# Editing a nanobody against an archaeal AsnC/Lrp domain

The target is an archaeal protein containing the ligand-binding domain of an AsnC/Lrp transcription regulator. The binder is a nanobody of 124 residues.

Target sequence: MVIGVTMVNVAPGKEKDVYLAVKGKKGVREVYHVFGEFDFVVIIETSSLSELNKLVDEIRGIEGVTKTQTVIGAEI

Starting nanobody: QVQLVESGGGLVQAGGSLRLSCAASRRPFIPLIQAWFRQAPGKEREFVAKIDLLDGTTTYGDSVKGRFTISRDKGKNTVYLQMDSLKPEDTAVYYCAASDDLGDNETEEDYDYWGQGTQVTVSS

A model of the two together, with the target as the first chain:
């Protein structure tokens, strides 16, 4: 199992659409709405790094996503 | 862990205004929905207003529509209830509530977190 944390920024007015789109993707464990530089923190769990990279690419491609940053294998 | 703290309650004459605040304490995360409920003595807890914190959409109970305004300061992680044209019937303990789920969110069973309440008394 591979764990990733993806921080996501969204264009103004797209927060709900992006939230729902990310929440519905396979491999997404949690989506947190956060205060600070990013709008969402997404906890990702996939069976392989290849699947994790595909999921991150899918999230990046959602209309309204303006920035993503992913940290892999983080355990807090 | 997560605490909601209400403030701004008090005594006001009919026709007056009050502004309630609800601050999230020791919480880095933002809920999806925040709401106000109220409970007068001997009555059930009544939905007052909610705000969707993702898109800003607001919903009001029929008894307060047009007089109360729910709003949010994104910079302060605080939700407000502006209460104008207050009536003695608005006298109640006002509770802040929050949910991590999107939905109808107009009943107390839909909310995961609750504040301790703040008393609002409207004298005639």
């Amino acid at each position: 199992m591979v764990i990733g944390v993806t921080m996501v920024n969204v264009a103004p007015g797209k927060e709900k659409d992006v939230y729902l789109a990310v929440k519905g993707k396979k491999g997404v464990r949690e989506v947190y709405h956060v205060f600070g530089e990013f709008d969402f923190v997404v906890i990702i769990e996939t069976s392989s790094l290849s699947e994790l990279n595909k999921l991150v690419d899918e999230i990046r491609g959602i209309e309204g996503v303006t920035k993503t940053q992913t940290v892999i294998g983080a355990e807090i | 862990q997560v605490q909601l703290v209400e403030s701004g309650g008090g005594l006001v004459q009919a026709g007056g205004s009050l502004r309630l605040s609800c601050a999230a304490s020791r919480r880095p995360f933002i809920p999806l929905i925040q709401a106000w409920f109220r409970q007068a003595p001997g009555k059930e807890r009544e939905f007052v207003a909610k705000i969707d914190l993702l898109d800003g959409t607001t919903t009001y109970g029929d008894s307060v529509k047009g007089r109360f305004t729910i709003s949010r300061d994104k910079g302060k992680n605080t939700v407000y209830l502006q209460m104008d044209s207050l009536k003695p019937e608005d006298t109640a303990v006002y509770y802040c509530a929050a949910s991590d789920d999107l939905g109808d969110n107009e009943t107390e069973e839909d909310y995961d977190y609750w504040g301790q309440g703040t008393q609002v008394t409207v004298s005639s």

The site on the target combines helix residues E15, K16, Y19 and L20, strand residues Y32, H33 and F40, and loop residues V34 and F35. Numbering runs sequentially along each chain, with no antibody scheme. Every structure and outcome here comes from a computer model, not a measurement. Each candidate is built on the running best and compared with it.

1. Would P28->W with I30->M, both in CDR1, impair recognition of the target? Yes, predicted recognition suffers. P28 only grazes the target's V34 and F35, while W28 makes a backbone hydrogen bond with F35. But M30, though it keeps isoleucine's packing, loses the backbone bond to target H33, and the binder's F29 comes away from target Y32 and V34. Those losses may outweigh the new bond.

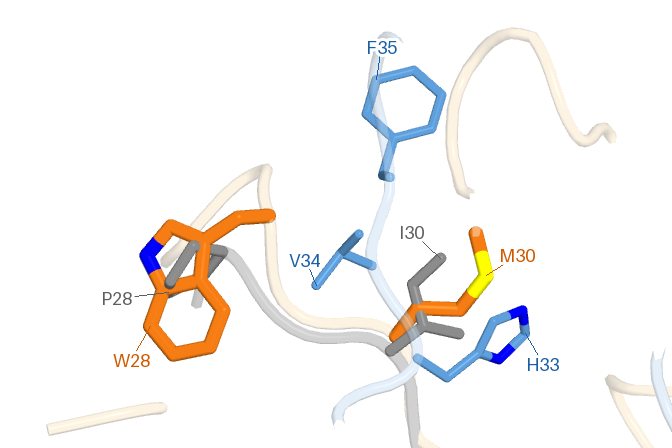
P28->W and I30->M beside target H33, V34 and F35, with old side chains gray, new ones orange and target residues blue. Here and below, any dashes link polar atoms that lie close in one sampled model; only those that persist from model to model count as bonds in the text.

2. Is I30->M with P31->G a gain, a loss or a wash? A predicted gain, and the new running best. M30 keeps both its packing and its backbone bond, and G31 hydrogen-bonds to target H33, which proline only brushed. The binder's L32 also reaches H33, L54 meets target E15, and framework K74 forms a salt bridge with E15. Glycine's flexibility may let the loop settle closer, though the two edits share the credit.

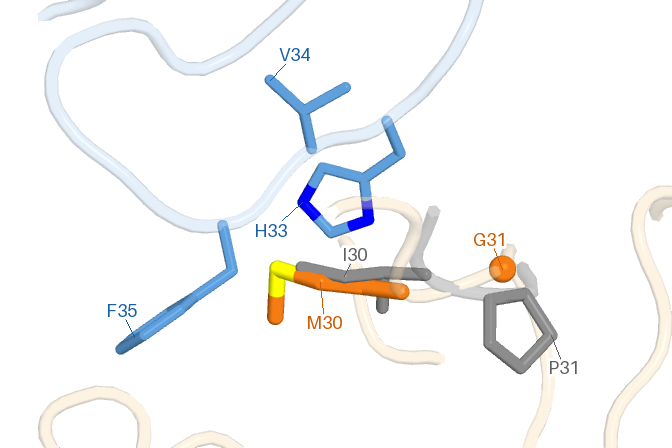
I30->M and P31->G with target H33, V34 and F35.

3. If we now make P28->W alone, do we lose affinity? No, predicted affinity rises, and the edit is carried forward. Both residues make a backbone bond with target F35 here, and M30 loses its bond to H33, so the contacts don't explain the gain. An edit from the first candidate can evidently fare differently in a changed loop.

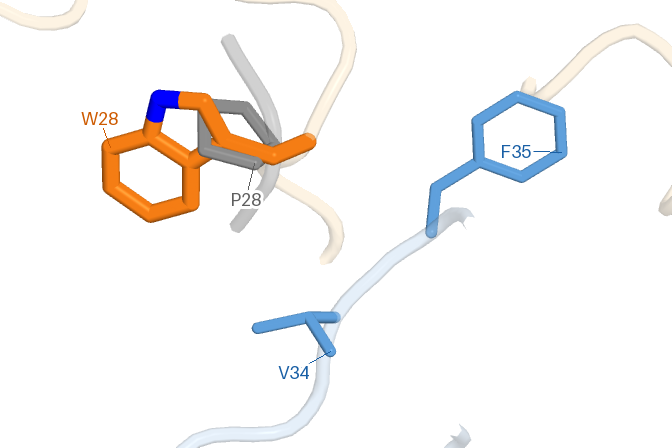
P28->W near target V34 and F35.

4. Could N105->L cost the binder some of its grip? No, the modelled grip stays much as before. Neither the polar nor the greasy side chain at this CDR3 position holds a contact with the target. N105 stays.

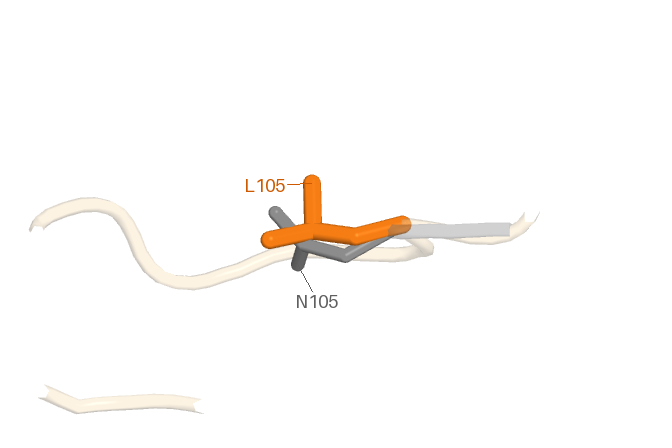
N105->L, with no target residue close enough to draw.

5. Does the binder bind better with G31->N? No, it is predicted to bind far worse. Glycine's backbone bonds to target H33, whereas with asparagine the model cannot place the binder reliably. This stretch may need glycine's small size or backbone freedom.

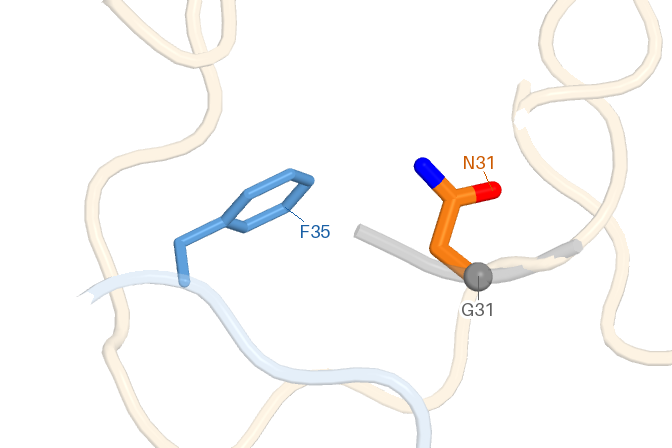
G31->N with target F35.

6. Does M30->N leave binding better or worse than the running best? Far worse, by prediction. Methionine lies against the target's H33, V34 and F35. The shorter, polar asparagine adds a hydrogen bond to H33 but loses F35, suggesting that nonpolar coverage counts for more here.

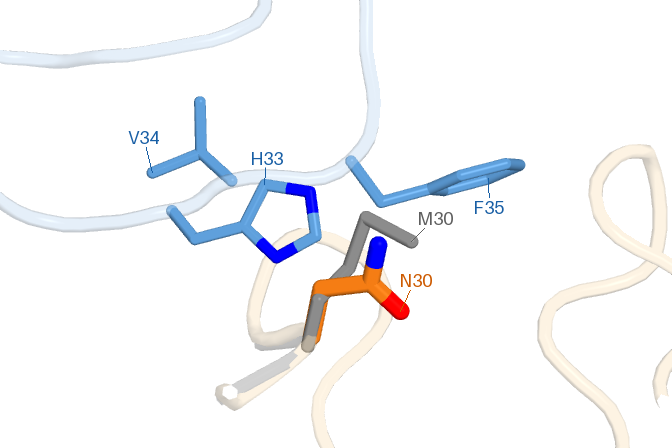
M30->N against target H33, V34 and F35.

7. Would D52->H, in CDR2, impair recognition? Yes, severely, according to the model. D52 forms a salt bridge with target K16, and the histidine version has no dependable docked position. A bulkier, mostly neutral ring is probably a poor substitute for that negative charge.

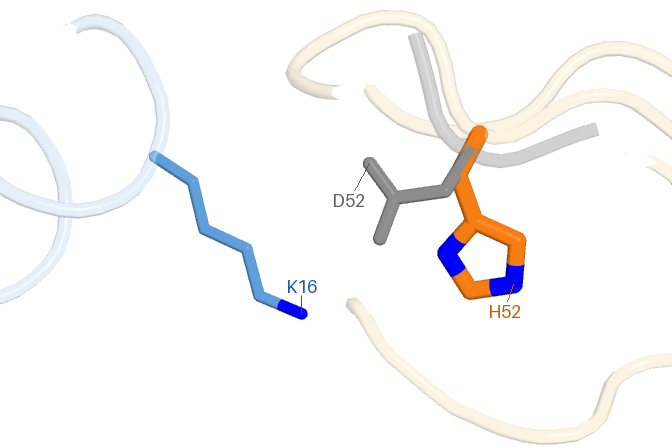
D52->H beside target K16.

8. Is M30->G a gain, a loss or a wash? A computed loss. Glycine recovers the backbone bond with target H33 but gives up all packing on H33, V34 and F35. As with asparagine, a hydrogen bond does not seem to repay the missing nonpolar surface.

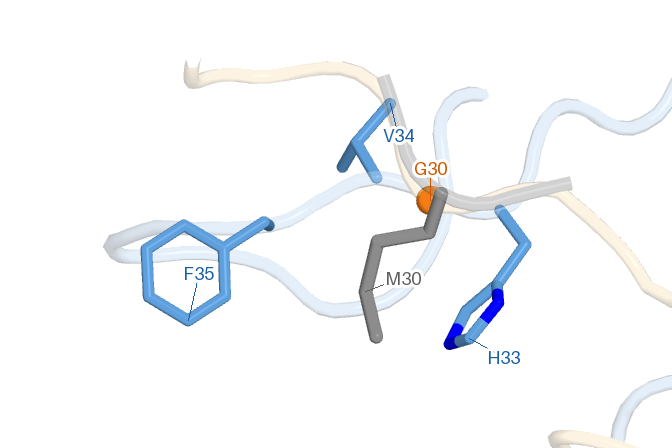
M30->G with target H33, V34 and F35.

9. If we make D100->Q, do we lose affinity? No, predicted affinity holds about level. This CDR3 aspartate skims target Y19, and glutamine skims Y19 and Y32, so the charge appears to matter little. The running best is unchanged.

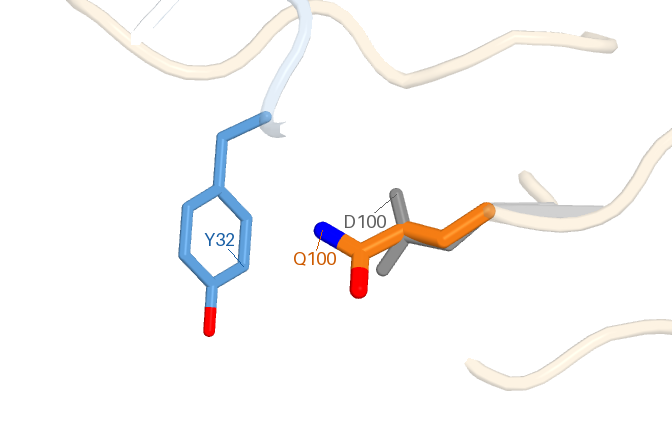
D100->Q near target Y32.

10. Could G31->S loosen the grip? Yes, the predicted grip loosens sharply. Serine still bonds to target H33, but the binder shifts. Its L4 and A24 meet target F35, and R27 makes a backbone bond with target E37. Meanwhile W28 loses its bond to F35, and M30 leaves H33 and V34. Even a small side chain seems to upset this arrangement.

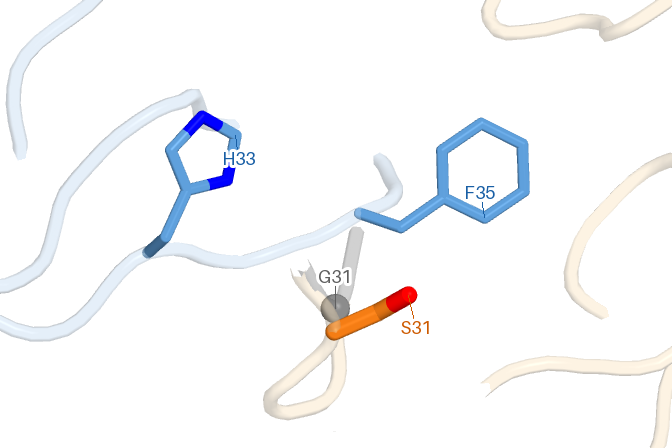
G31->S with target H33 and F35, the old binder laid onto the new pose.

11. Does the binder bind better with R27->M? No, modelled binding is far worse. Arginine and methionine both make only glancing contact with target F35 from this CDR1 position, so the contacts leave the drop unexplained.

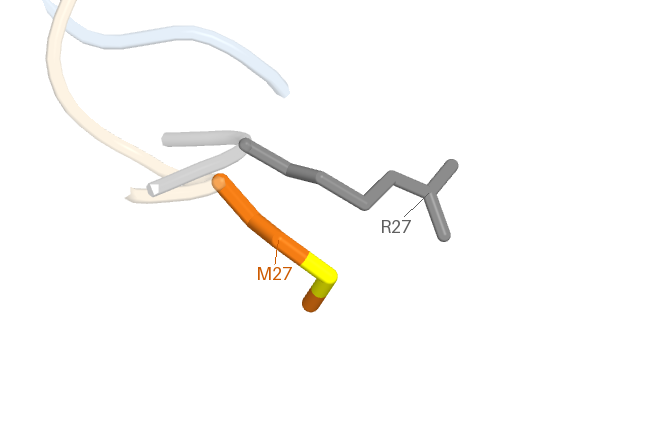
R27->M, with no target residue within drawing range.

12. Is binding better or worse with D55->W? The prediction is much worse. D55, in CDR2, both rests against target K16 and forms a salt bridge with it. With tryptophan, no convincing complex emerges, plausibly because the charge is gone and a large ring must fit in its place.

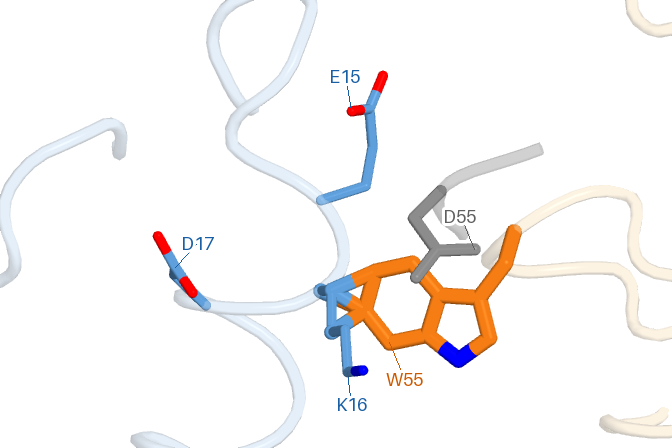
D55->W near target E15, K16 and D17.

13. Would M30->L with L54->Y impair recognition? Yes, predicted recognition falls steeply. M30 covers target H33, V34 and F35, while L54, in CDR2, nestles among target E15, K16, Y19, H33 and F40. The edited binder cannot be placed with confidence. Tyrosine may be too large for that spot, but either edit could be responsible.

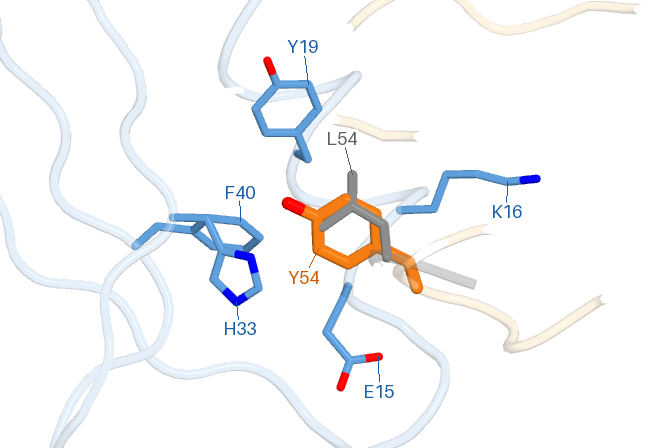
L54->Y among target E15, K16, Y19, H33 and F40.

14. Is R27->F with L32->M a gain, a loss or a wash? A loss, the model says. F27 grazes target F35 just as arginine does. M32 keeps leucine's packing on target Y19 and H33 and adds V31, while M30 regains its backbone bond. These added contacts don't account for a decline. Losing R27 may contribute, given candidate 11, but the pair cannot be separated.

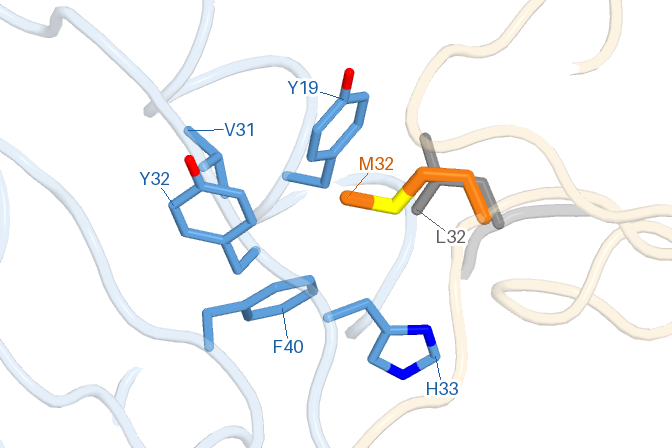
L32->M with target Y19, V31, Y32, H33 and F40.

15. If we make L54->T and L102->I, do we lose affinity? Yes, predicted affinity drops a long way. L54 fills its site between the target's helix and strands, and L102, in CDR3, leans on target Y19. After the edits, the model finds no trustworthy binding position. Threonine may be too small and polar, though isoleucine's different branching could matter too.

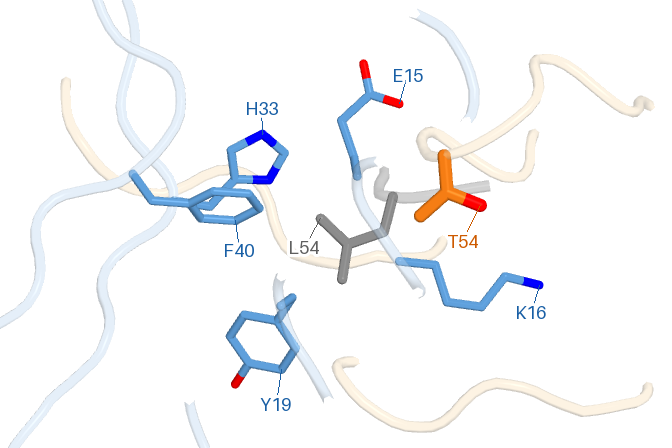
L54->T among target E15, K16, Y19, H33 and F40.

16. Could L32->N cost the binder some grip? No, the computed grip tightens, making this the running best. Leucine packs against target Y19 and H33. Asparagine lets go of H33 but stays against Y19 and hydrogen-bonds to it. Tyrosine has a hydroxyl as well as a ring, so a small polar neighbor may suit it better than a nonpolar one.

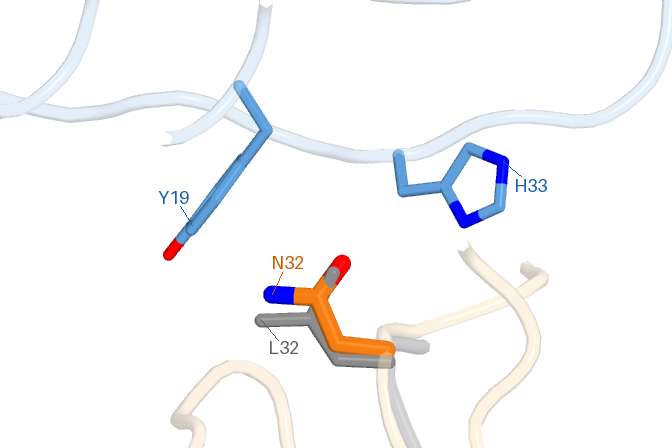
L32->N beside target Y19 and H33.

17. Does the binder bind better with D101->E? No, predicted binding is about the same. This CDR3 aspartate has no lasting target contact, and the longer glutamate only just reaches target K23, without a salt bridge. The edit is not kept.

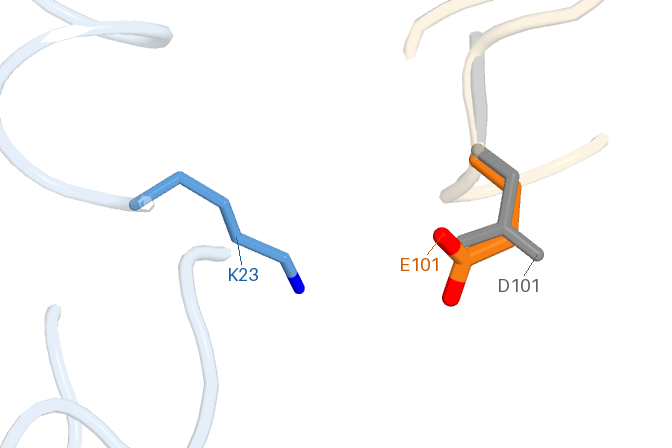
D101->E near target K23.

18. Do T57->S and D101->E together leave binding better or worse? Neither, as the predictions look about equal. Position 57, in CDR2, and position 101 have no stable target contact before or after these conservative swaps. The running best stands.

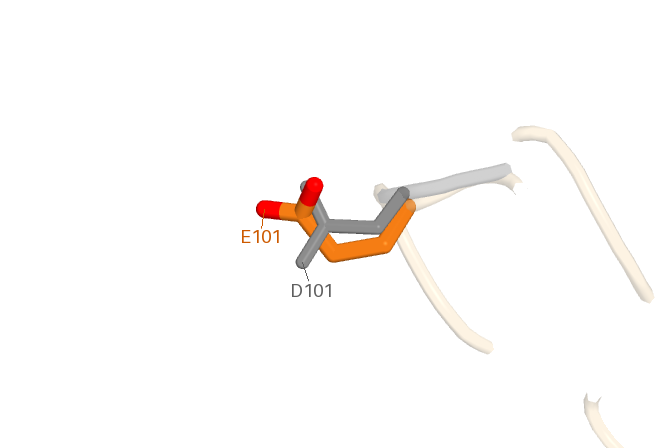
D101->E, with no target residue near enough to show.

19. Would D101->E with T107->R impair recognition? No, modelled recognition stays steady. Even with a new positive charge, neither CDR3 position engages the target consistently, which probably explains the indifference. Neither edit is retained.

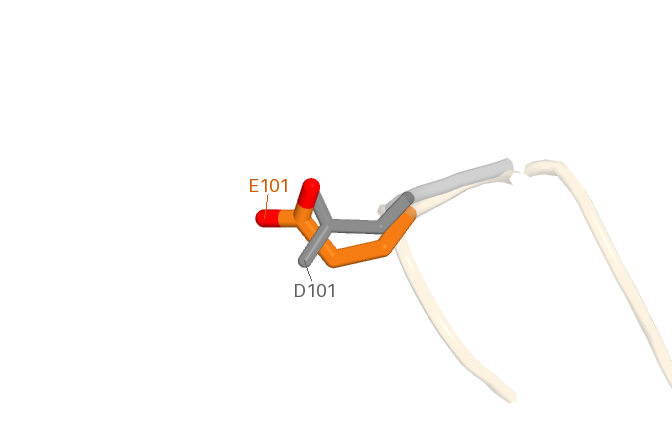
D101->E, again with no target residue in drawing range.

The best design overall is candidate 16, carrying P28->W, I30->M, P31->G and L32->N, all in CDR1. It is predicted to bind far better than the starting nanobody, and the model is confident in its interface.

Final sequence: QVQLVESGGGLVQAGGSLRLSCAASRRWFMGNIQAWFRQAPGKEREFVAKIDLLDGTTTYGDSVKGRFTISRDKGKNTVYLQMDSLKPEDTAVYYCAASDDLGDNETEEDYDYWGQGTQVTVSS

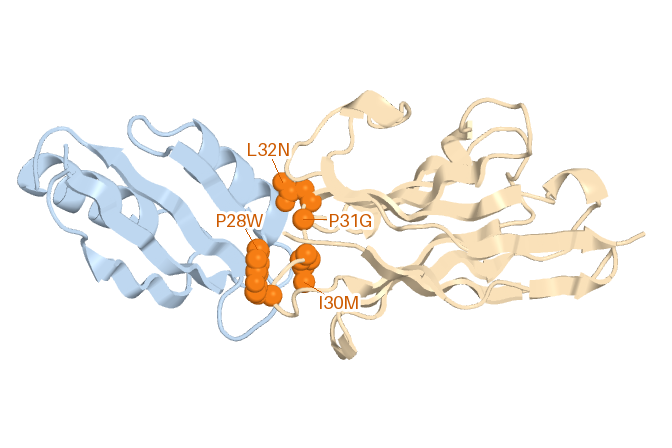
The final complex, with the target pale blue, the binder pale orange and side chains that differ from the start as orange spheres.

So what does this target want? Along its H33 to F35 stretch, the predictions favor a closely fitted CDR1. That means a long nonpolar side chain such as methionine at binder position 30, and glycine at 31, bonding to H33 through its backbone. W28 is favored in that setting, though its bond to F35 needs no particular side chain. At target Y19, the preference is for a small hydrogen-bonding residue, the binder's N32, with L102 packing alongside.

In CDR2, the predictions favor keeping acidic D52 and D55 paired with target K16, and the medium-sized, nonpolar L54 between helix and strands, although L54 is only changed together with other residues. From the framework, K74 pairs with target E15 and N77 rests on F35.

The predictions argue against replacing G31, putting a short polar residue or glycine at 30, trading either CDR2 aspartate for a ring, or swapping R27 for a nonpolar residue, despite its faint contact. The edits tried at binder positions 57, 100, 101, 105 and 107, which have little or no contact with the target, make little predicted difference.